# Mutating a minibinder against a sponge Rap guanine nucleotide exchange factor

The target was rap guanine nucleotide exchange factor 2-like isoform X1 from Dysidea avara, possibly just one domain of it.

Target sequence: MSEGSSGTLDCVLSCLSKPPHERTEEDIEGLLDVLAMLPAFSKLTSAVRRSILKLMVLKTVDEDNTVIINNGEEVDSWYVVFNGCLKFCREQEQEKLLHAGESYGINQSLKVTLYSGRLLALKDCQYGFLHISEFSEIIHEGEEHIKRETDEDEQTVKVMELRAAGPKREGYFII

Starting binder: MSVRERARERLREVERLPYSDEPKIQRFIRLLRRKLAEEEDEEVLRKVEESIEILDAYVHALEILRASQ

The predicted pose of the binder on its target:
Amino acid sequence: MSEGSSGTLDCVLSCLSKPPHERTEEDIEGLLDVLAMLPAFSKLTSAVRRSILKLMVLKTVDEDNTVIINNGEEVDSWYVVFNGCLKFCREQEQEKLLHAGESYGINQSLKVTLYSGRLLALKDCQYGFLHISEFSEIIHEGEEHIKRETDEDEQTVKVMELRAAGPKREGYFII
Amino acid sequence: MSVRERARERLREVERLPYSDEPKIQRFIRLLRRKLAEEEDEEVLRKVEESIEILDAYVHALEILRASQ
């Protein structure tokens, strides 16, 4: 099964080669199932895969052993290999290759410094990445929006409850 | 499809996401569902639809960050 597999990945790469704002809804919808076949995306829902296709930046590496993350730098992105390999090198450890469909980067801690190691790309590697700022801004906006809407709703409900309960005029008489 | 029907469909999609079970997200979903049931003003319903898209992006970002493990 060569045509569908190879040609399908080419479609993903073609979409990702466009700037994010030039990617059409039709481009993205047609690729959601293909992405699910890759380990990096297989546990994600189609809605999440859609968001990734809208935001991810594709890079193509021309020179072998190009440094992506140097020793001592923060891991500030999530990386996914689409073609070729990334190589993770740590002192006194065997090299670890990341192949097409595999990923590396940001986890629940969000900021991890890559000490005593480097992330390299091999020649002709095509990888995608999402910078932490893309996630942080979305998360911040979402948290602010949810809090604002929930707070406003709680105030409205509280006012309605106070008006419905109304003070009783016990012990108060007007002649 | 009306704005109300479109928004309800989108909200159901968001409800299926893994992190939708968190208490603050569930409270917000209930708020959005109530507004979709009660509001008659189409402009208000469009703002609810916009809120659903913001929630969608928020839950997706959380999912991606945790999936990168």
């Amino acid at each position: 099964m060569s045509e569908g597999s190879s040609g399908t990945l080419d479609c993903v790469l073609s979409c990702l080669s466009k700037p994010p704002h030039e990617r059409t809804e039709e481009d993205i919808e047609g690729l959601l199932d293909v992405l699910a076949m890759l380990p990096a995306f297989s546990k994600l829902t189609s809605a999440v895969r859609r968001s990734i296709l809208k935001l991810m930046v594709l890079k193509t590496v021309d020179e072998d052993n190009t440094v992506i993350i140097n020793n001592g730098e923060e891991v500030d992105s999530w990386y996914v290999v689409f073609n070729g390999c990334l190589k993770f090198c740590r002192e006194q450890e065997q090299e670890k290759l990341l192949h097409a469909g595999e990923s590396y980067g940001i986890n629940q801690s969000l900021k991890v410094t890559l000490y005593s190691g480097r992330l390299l790309a091999l020649k002709d590697c095509q990888y995608g990445f999402l910078h932490i700022s893309e996630f942080s801004e979305i998360i911040h906006e979402g948290e602010e929006h949810i809090k604002r809407e929930t707070d406003e709703d709680e105030q409205t409900v509280k006012v309605m409850e106070l008006r419905a309960a109304g003070p009783k005029r016990e012990g108060y008489f007007i002649i | 499809m009306s704005v109300r029907e479109r928004a309800r469909e989108r909200l159901r999609e968001v409800e299926r996401l893994p992190y939708s079970d968190e208490p603050k997200i569930q409270r917000f979903i209930r708020l959005l569902r109530r507004k979709l049931a009660e509001e008659e003003d189409e402009e208000v319903l469009r703002k609810v639809e916009e809120s659903i898209e913001i929630l969608d992006a928020y839950v997706h970002a959380l999912e991606i960050l945790r999936a990168s493990q």

All structures here were computed, so read every effect on binding as a prediction rather than a measurement.

## Helices 2 and 3 of the binder

The variant combining Leu31Phe, Ser51Glu and His60Gln was expected to bind far less tightly than the reference (the best design so far, here the starting one). Originally, Leu31 on helix 2 lay against target Asp153. On helix 3, Ser51 hydrogen-bonded to target His145, and His60 to the backbone of target Ala47 and Val48. The variant could not be placed reliably, and no single mutation could be blamed.

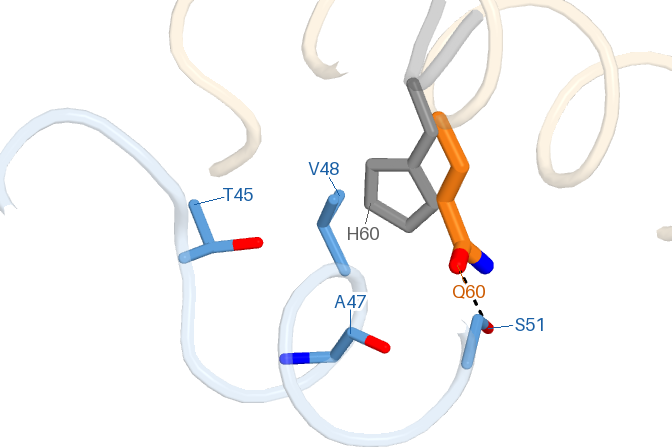
His60Gln near target Thr45, Ala47, Val48 and Ser51, with the old side chain gray, the new one orange and target residues blue. Dashes in these pictures mark polar contacts in a single prediction; the description keeps to bonds found in a majority of the models.

For Leu65Ile, on helix 3, predicted affinity held about steady. Both side chains touched target Ile106 and Leu110, but isoleucine traded Phe135 for Gln108. Similar size and hydrophobicity probably made the swap tolerable, and the reference kept leucine.

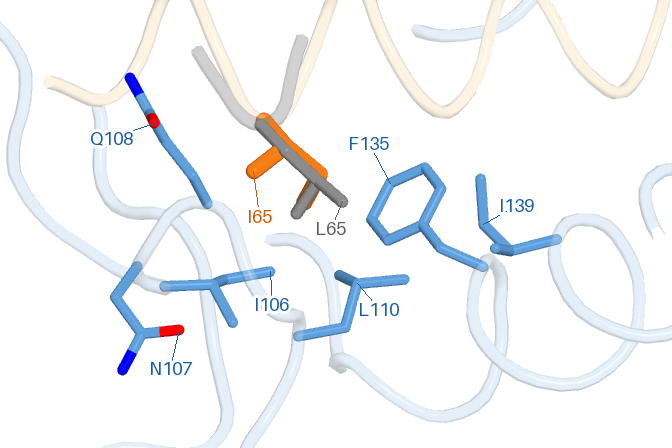
Leu65Ile among target Ile106, Gln108, Leu110 and Phe135.

The helix 3 variant with Ala57Gln, His60Gln and Ala67Arg was a stronger predicted binder and became the reference. Gln60 gave up histidine's backbone hydrogen bonds, bonded to target Thr45 instead, and rested on Leu44 and Val48. Gln57 and Arg67 only grazed the target, while binder Ile64 took over Ala67's packing against Leu44. A flexible amide may suit this partly polar patch, but the credit belonged to the whole set.

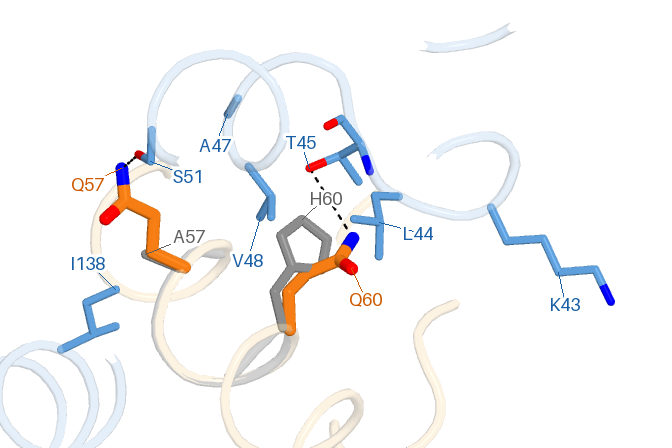
His60Gln and Ala57Gln near target Thr45, Val48 and Ile138, with the old binder laid onto the new pose.

With Ser51Glu added, the binder was predicted to hold the target more tightly, and this became the reference. Glutamate kept serine's hydrogen bond and packing with target His145, despite sitting near the negative Glu149. Binder Phe28 newly reached target Thr150, and Leu31 reached Glu149. A carboxylate may be the better partner for histidine, or helix 2 may have seated more snugly.

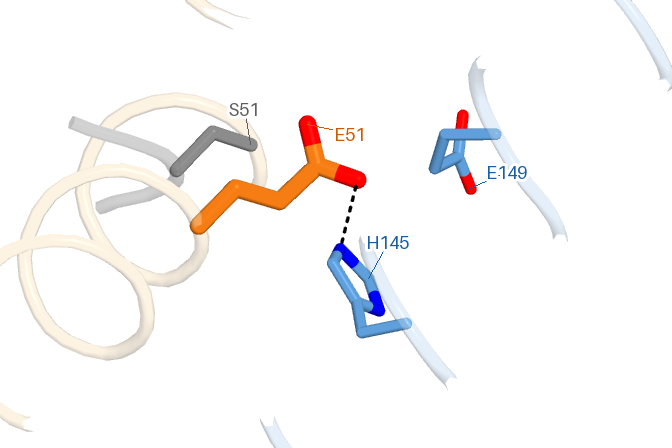
Ser51Glu beside target His145 and Glu149.

Relative to the reference, Leu31Ile, Ile64Gly and Arg67His greatly weakened the modelled association, leaving no dependable pose. Leu31 had rested on target Glu149 and Asp153, Ile64 on Leu44, Trp78 and Phe135, and Arg67 had by now been donating a hydrogen bond to the Pro39 backbone. Glycine would empty a hydrophobic site and loosen the helix, making it a plausible but unproven culprit.

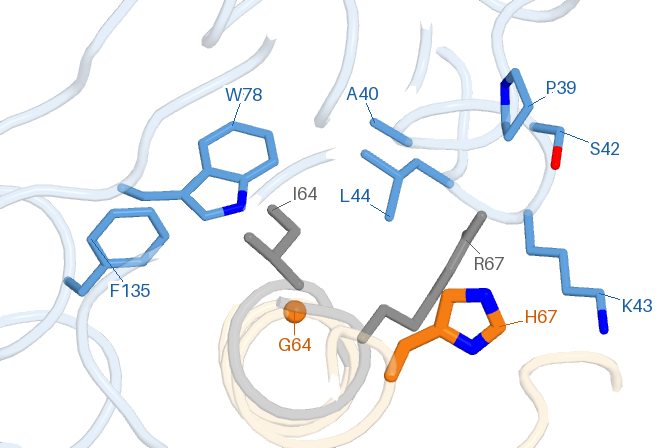
Arg67His and Ile64Gly near target Pro39, Leu44, Trp78 and Phe135, with the variant laid onto the earlier pose.

## Helix 2 and the target's acidic helix

The Leu31Phe variant was expected to bind far less tightly than the reference. The ring touched target Glu149 and Asp153 just as leucine had, but binder Phe28 lost target His145, and binder Lys35 lost its salt bridge to Glu149. In this background, the extra bulk may have disturbed its neighbours.

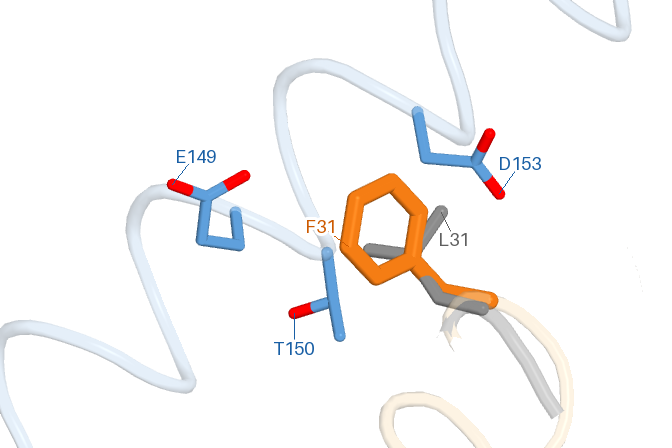
Leu31Phe against target Glu149, Thr150 and Asp153.

For Phe28Tyr, predicted affinity declined sharply. Phenylalanine had lain across target His145, Ile146, Glu149 and Thr150. Tyrosine added a hydrogen bond to His145 but no longer reached Thr150. Burying a hydroxyl may have cost more than the bond repaid, though the contacts hardly explained so large a drop.

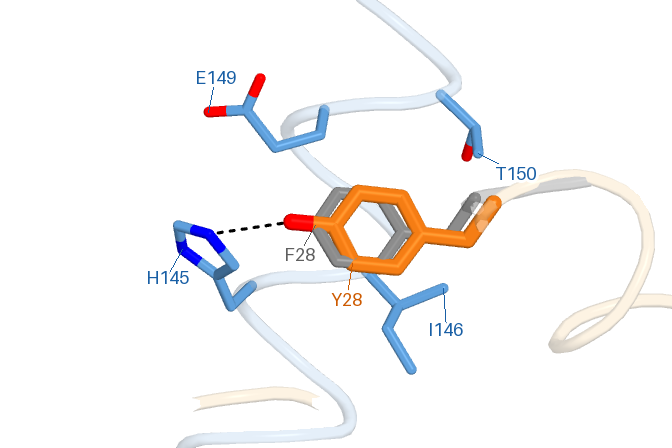
Phe28Tyr among target His145, Ile146, Glu149 and Thr150.

## Helix 3, its tail and the other helices

The variant with Lys35Arg, Gln57Gly and Gln69Asn was a much weaker predicted binder, with no trustworthy pose. Lys35 had paired with target Glu149, Gln57 had brushed Val48, Ser51 and Ile138 of the target, and the terminal Gln69 had rested on Asn107. Arginine preserved the charge and asparagine the amide, so glycine within helix 3 was a reasonable suspect, though never tested alone.

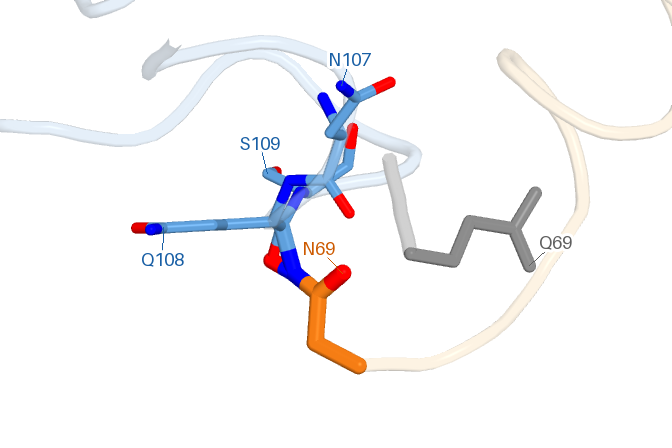
Gln69Asn near target Asn107, Gln108 and Ser109.

With Tyr58Asn, Leu65Gln and Arg67Trp in place, predicted binding was far looser and the pose uncertain. Tyr58 had covered target Ile139, Gly142, Glu143 and Ile146, while Leu65 had touched Ile106, Asn107, Gln108 and Phe135. Replacing both with polar amides probably stripped away hydrophobic packing, and tryptophan may not have reproduced Arg67's bond to the target Pro39 backbone. These effects could not be separated.

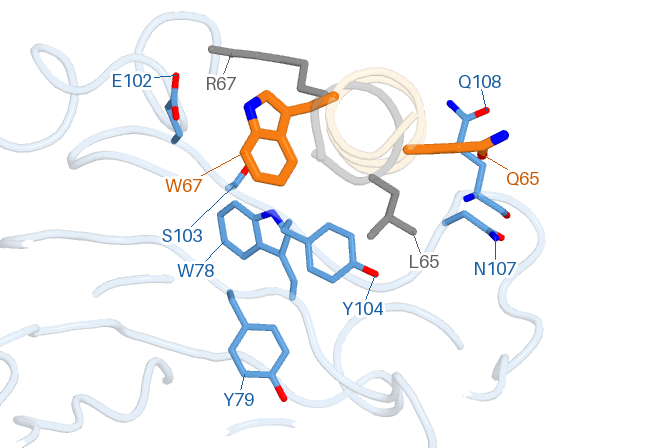
Leu65Gln and Arg67Trp near target Trp78, Tyr104, Asn107 and Gln108, with the variant laid onto the earlier pose.

Relative to the reference, Arg10Ile on helix 1 weakened the modelled association. Arginine had only skimmed target Ala47, and isoleucine made no lasting contact. Binder Leu17 also came away from target Thr45, suggesting an indirect effect on how this edge was seated.

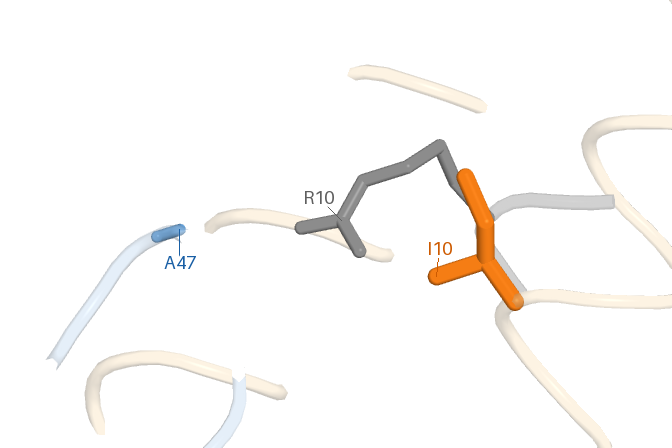
Arg10Ile near target Ala47.

The Ile64Phe variant was expected to bind much less tightly. The ring met the same target residues as isoleucine: Leu44, Trp78 and Phe135. Elsewhere, binder Lys24, Gln57 and Leu65 gained packing, but Leu17 lost target Thr45, Tyr19 lost its hydrogen bond to Gln108, and Phe28 lost His145. An oversized side chain may have shifted the whole binder.

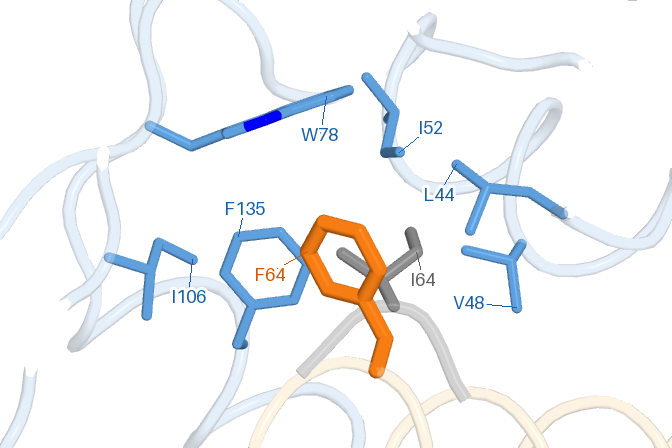
Ile64Phe among target Leu44, Trp78 and Phe135.

For Lys35Thr, predicted affinity fell steeply. Short, neutral threonine could not replace the salt bridge to target Glu149 and merely brushed Ile175. Binder Phe28 again lost target His145, and Ser68 switched its hydrogen bond from the target Ile106 backbone to Trp78. Lysine's reach and charge probably helped position helix 2.

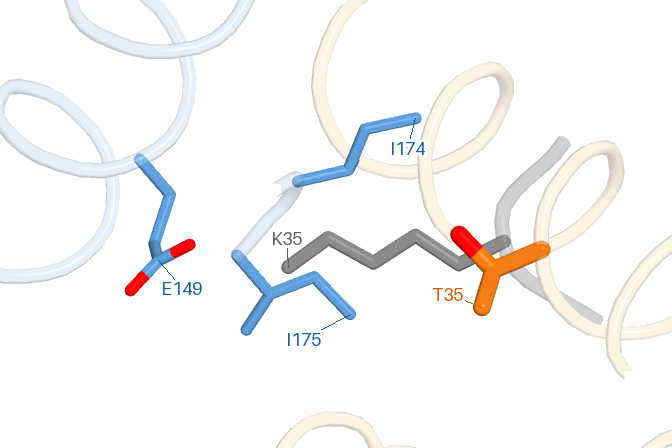
Lys35Thr near target Glu149, Ile174 and Ile175.

## The binder's loop and the helices on either side

The variant with Leu17Arg, Lys24Leu and Lys35Leu was a far weaker predicted binder, and no convincing pose emerged. Leu17, in the loop after helix 1, had rested on target Thr45. Lys24 had lightly touched Glu143 and Ile146, and Lys35 had paired with Glu149. Removing positive charge opposite an acidic surface plausibly hurt, in line with Lys35Thr, but Leu17Arg could also have contributed.

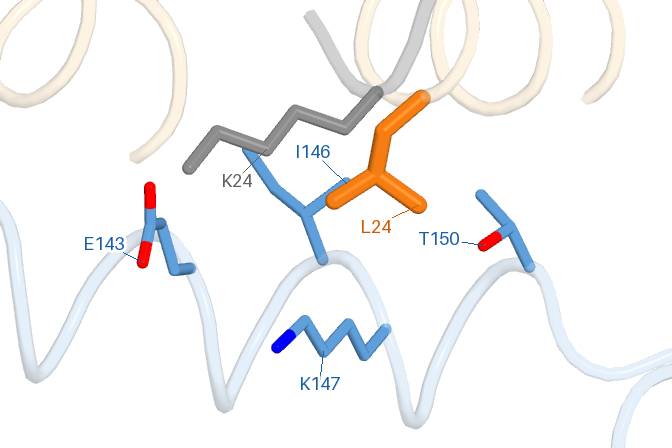
Lys24Leu near target Glu143, Ile146, Lys147 and Thr150.

With Tyr19Gly in that loop, the binder was predicted to bind more tightly, and it became the reference. Tyrosine's hydrogen bond to target Gln108 disappeared, and glycine made no persistent contact. However, binder Gln60 regained packing and hydrogen bonding with target Thr45, now including its backbone. A smaller, more flexible loop residue may have let helix 3 settle better.

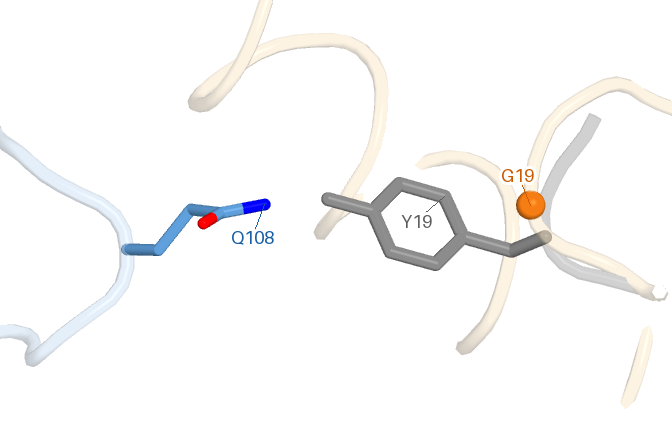
Tyr19Gly near target Gln108.

Relative to this reference, Leu31Phe left the modelled association essentially unchanged and was not kept. The ring retained target Glu149 but lost Asp153. Binder Ile54 gained target Glu141, while Glu13 lost Thr45, Phe28 lost Thr150, and the Lys35 salt bridge broke again. Unlike in the earlier Leu31Phe variant, Phe28 held on to His145, which may help explain the tolerance. Evidently this mutation's effect depended on its background.

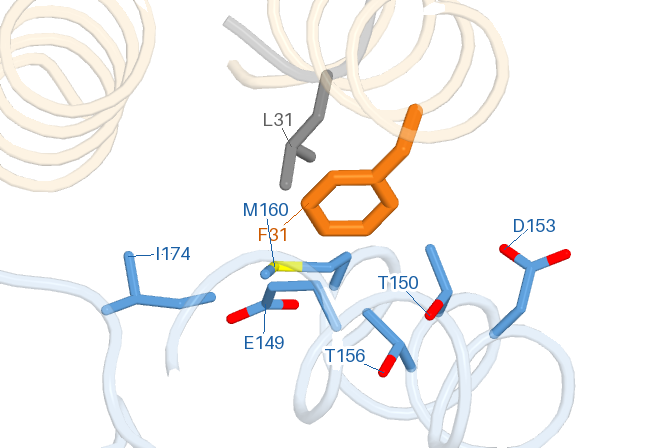
Leu31Phe near target Glu149, Thr150 and Asp153.

The Arg10Leu variant was expected to bind less tightly than the reference. Arginine's glancing contacts with target Thr45 and Ala47 vanished, binder Glu13 left Thr45, and Glu51 lost its hydrogen bond to target His145. As with isoleucine, a hydrophobic replacement seemed to unsettle other contacts, for reasons that remained unclear.

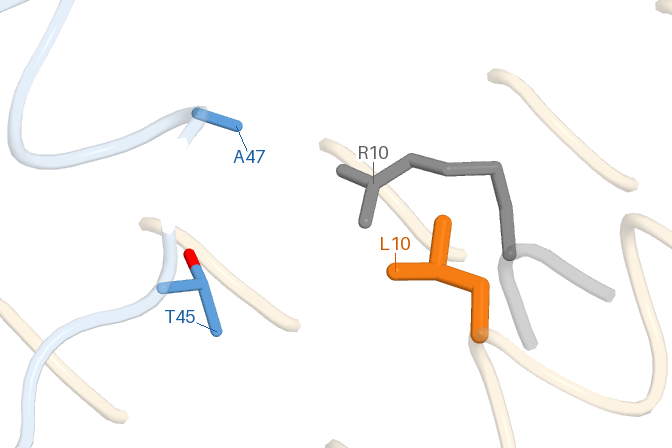
Arg10Leu near target Thr45 and Ala47.

## The whole interface

The best design carried Tyr19Gly, Ser51Glu, Ala57Gln, His60Gln and Ala67Arg. It had a confidently modelled interface and was predicted to bind far better than the starting design.

Final binder: MSVRERARERLREVERLPGSDEPKIQRFIRLLRRKLAEEEDEEVLRKVEEEIEILDQYVQALEILRRSQ

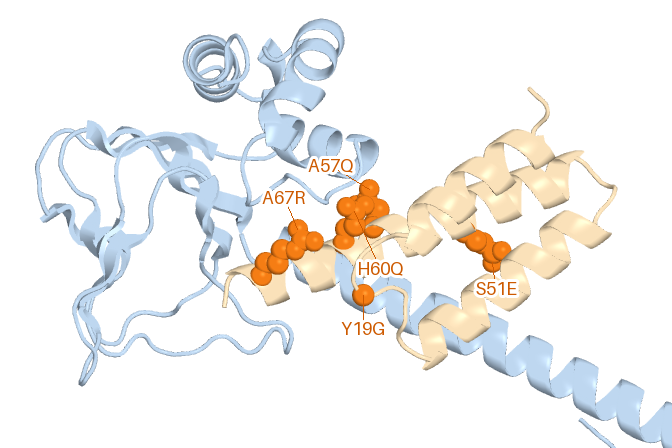
The final complex, with the target pale blue, the binder pale orange and the side chains that differ from the start as orange spheres.

On helix 3, the predictions favored aliphatic side chains: Ile64 against target Leu44, Trp78 and Phe135, and leucine or isoleucine at 65 beside target Ile106. Binder Tyr58 covered target Ile139 and Ile146, though it was never tested alone. The preferred polar residues were Glu51 at target His145 and, as part of a group, Gln60 at target Thr45.

Along the target's acidic helix, they favored Phe28 for packing and Lys35 opposite Glu149, with the unmutated Arg27 and Arg34 pairing with target Glu154 and Asp153. Leucine was the safer choice at binder position 31. At the edges, glycine was preferred at 19 and arginine at 10.

The predictions argued against a ring at 64, a hydroxyl on the ring at 28, loss of charge at 35 and aliphatic residues at 10. Less certainly, they also disfavored glycine within helix 3 and polar amides at 58 and 65.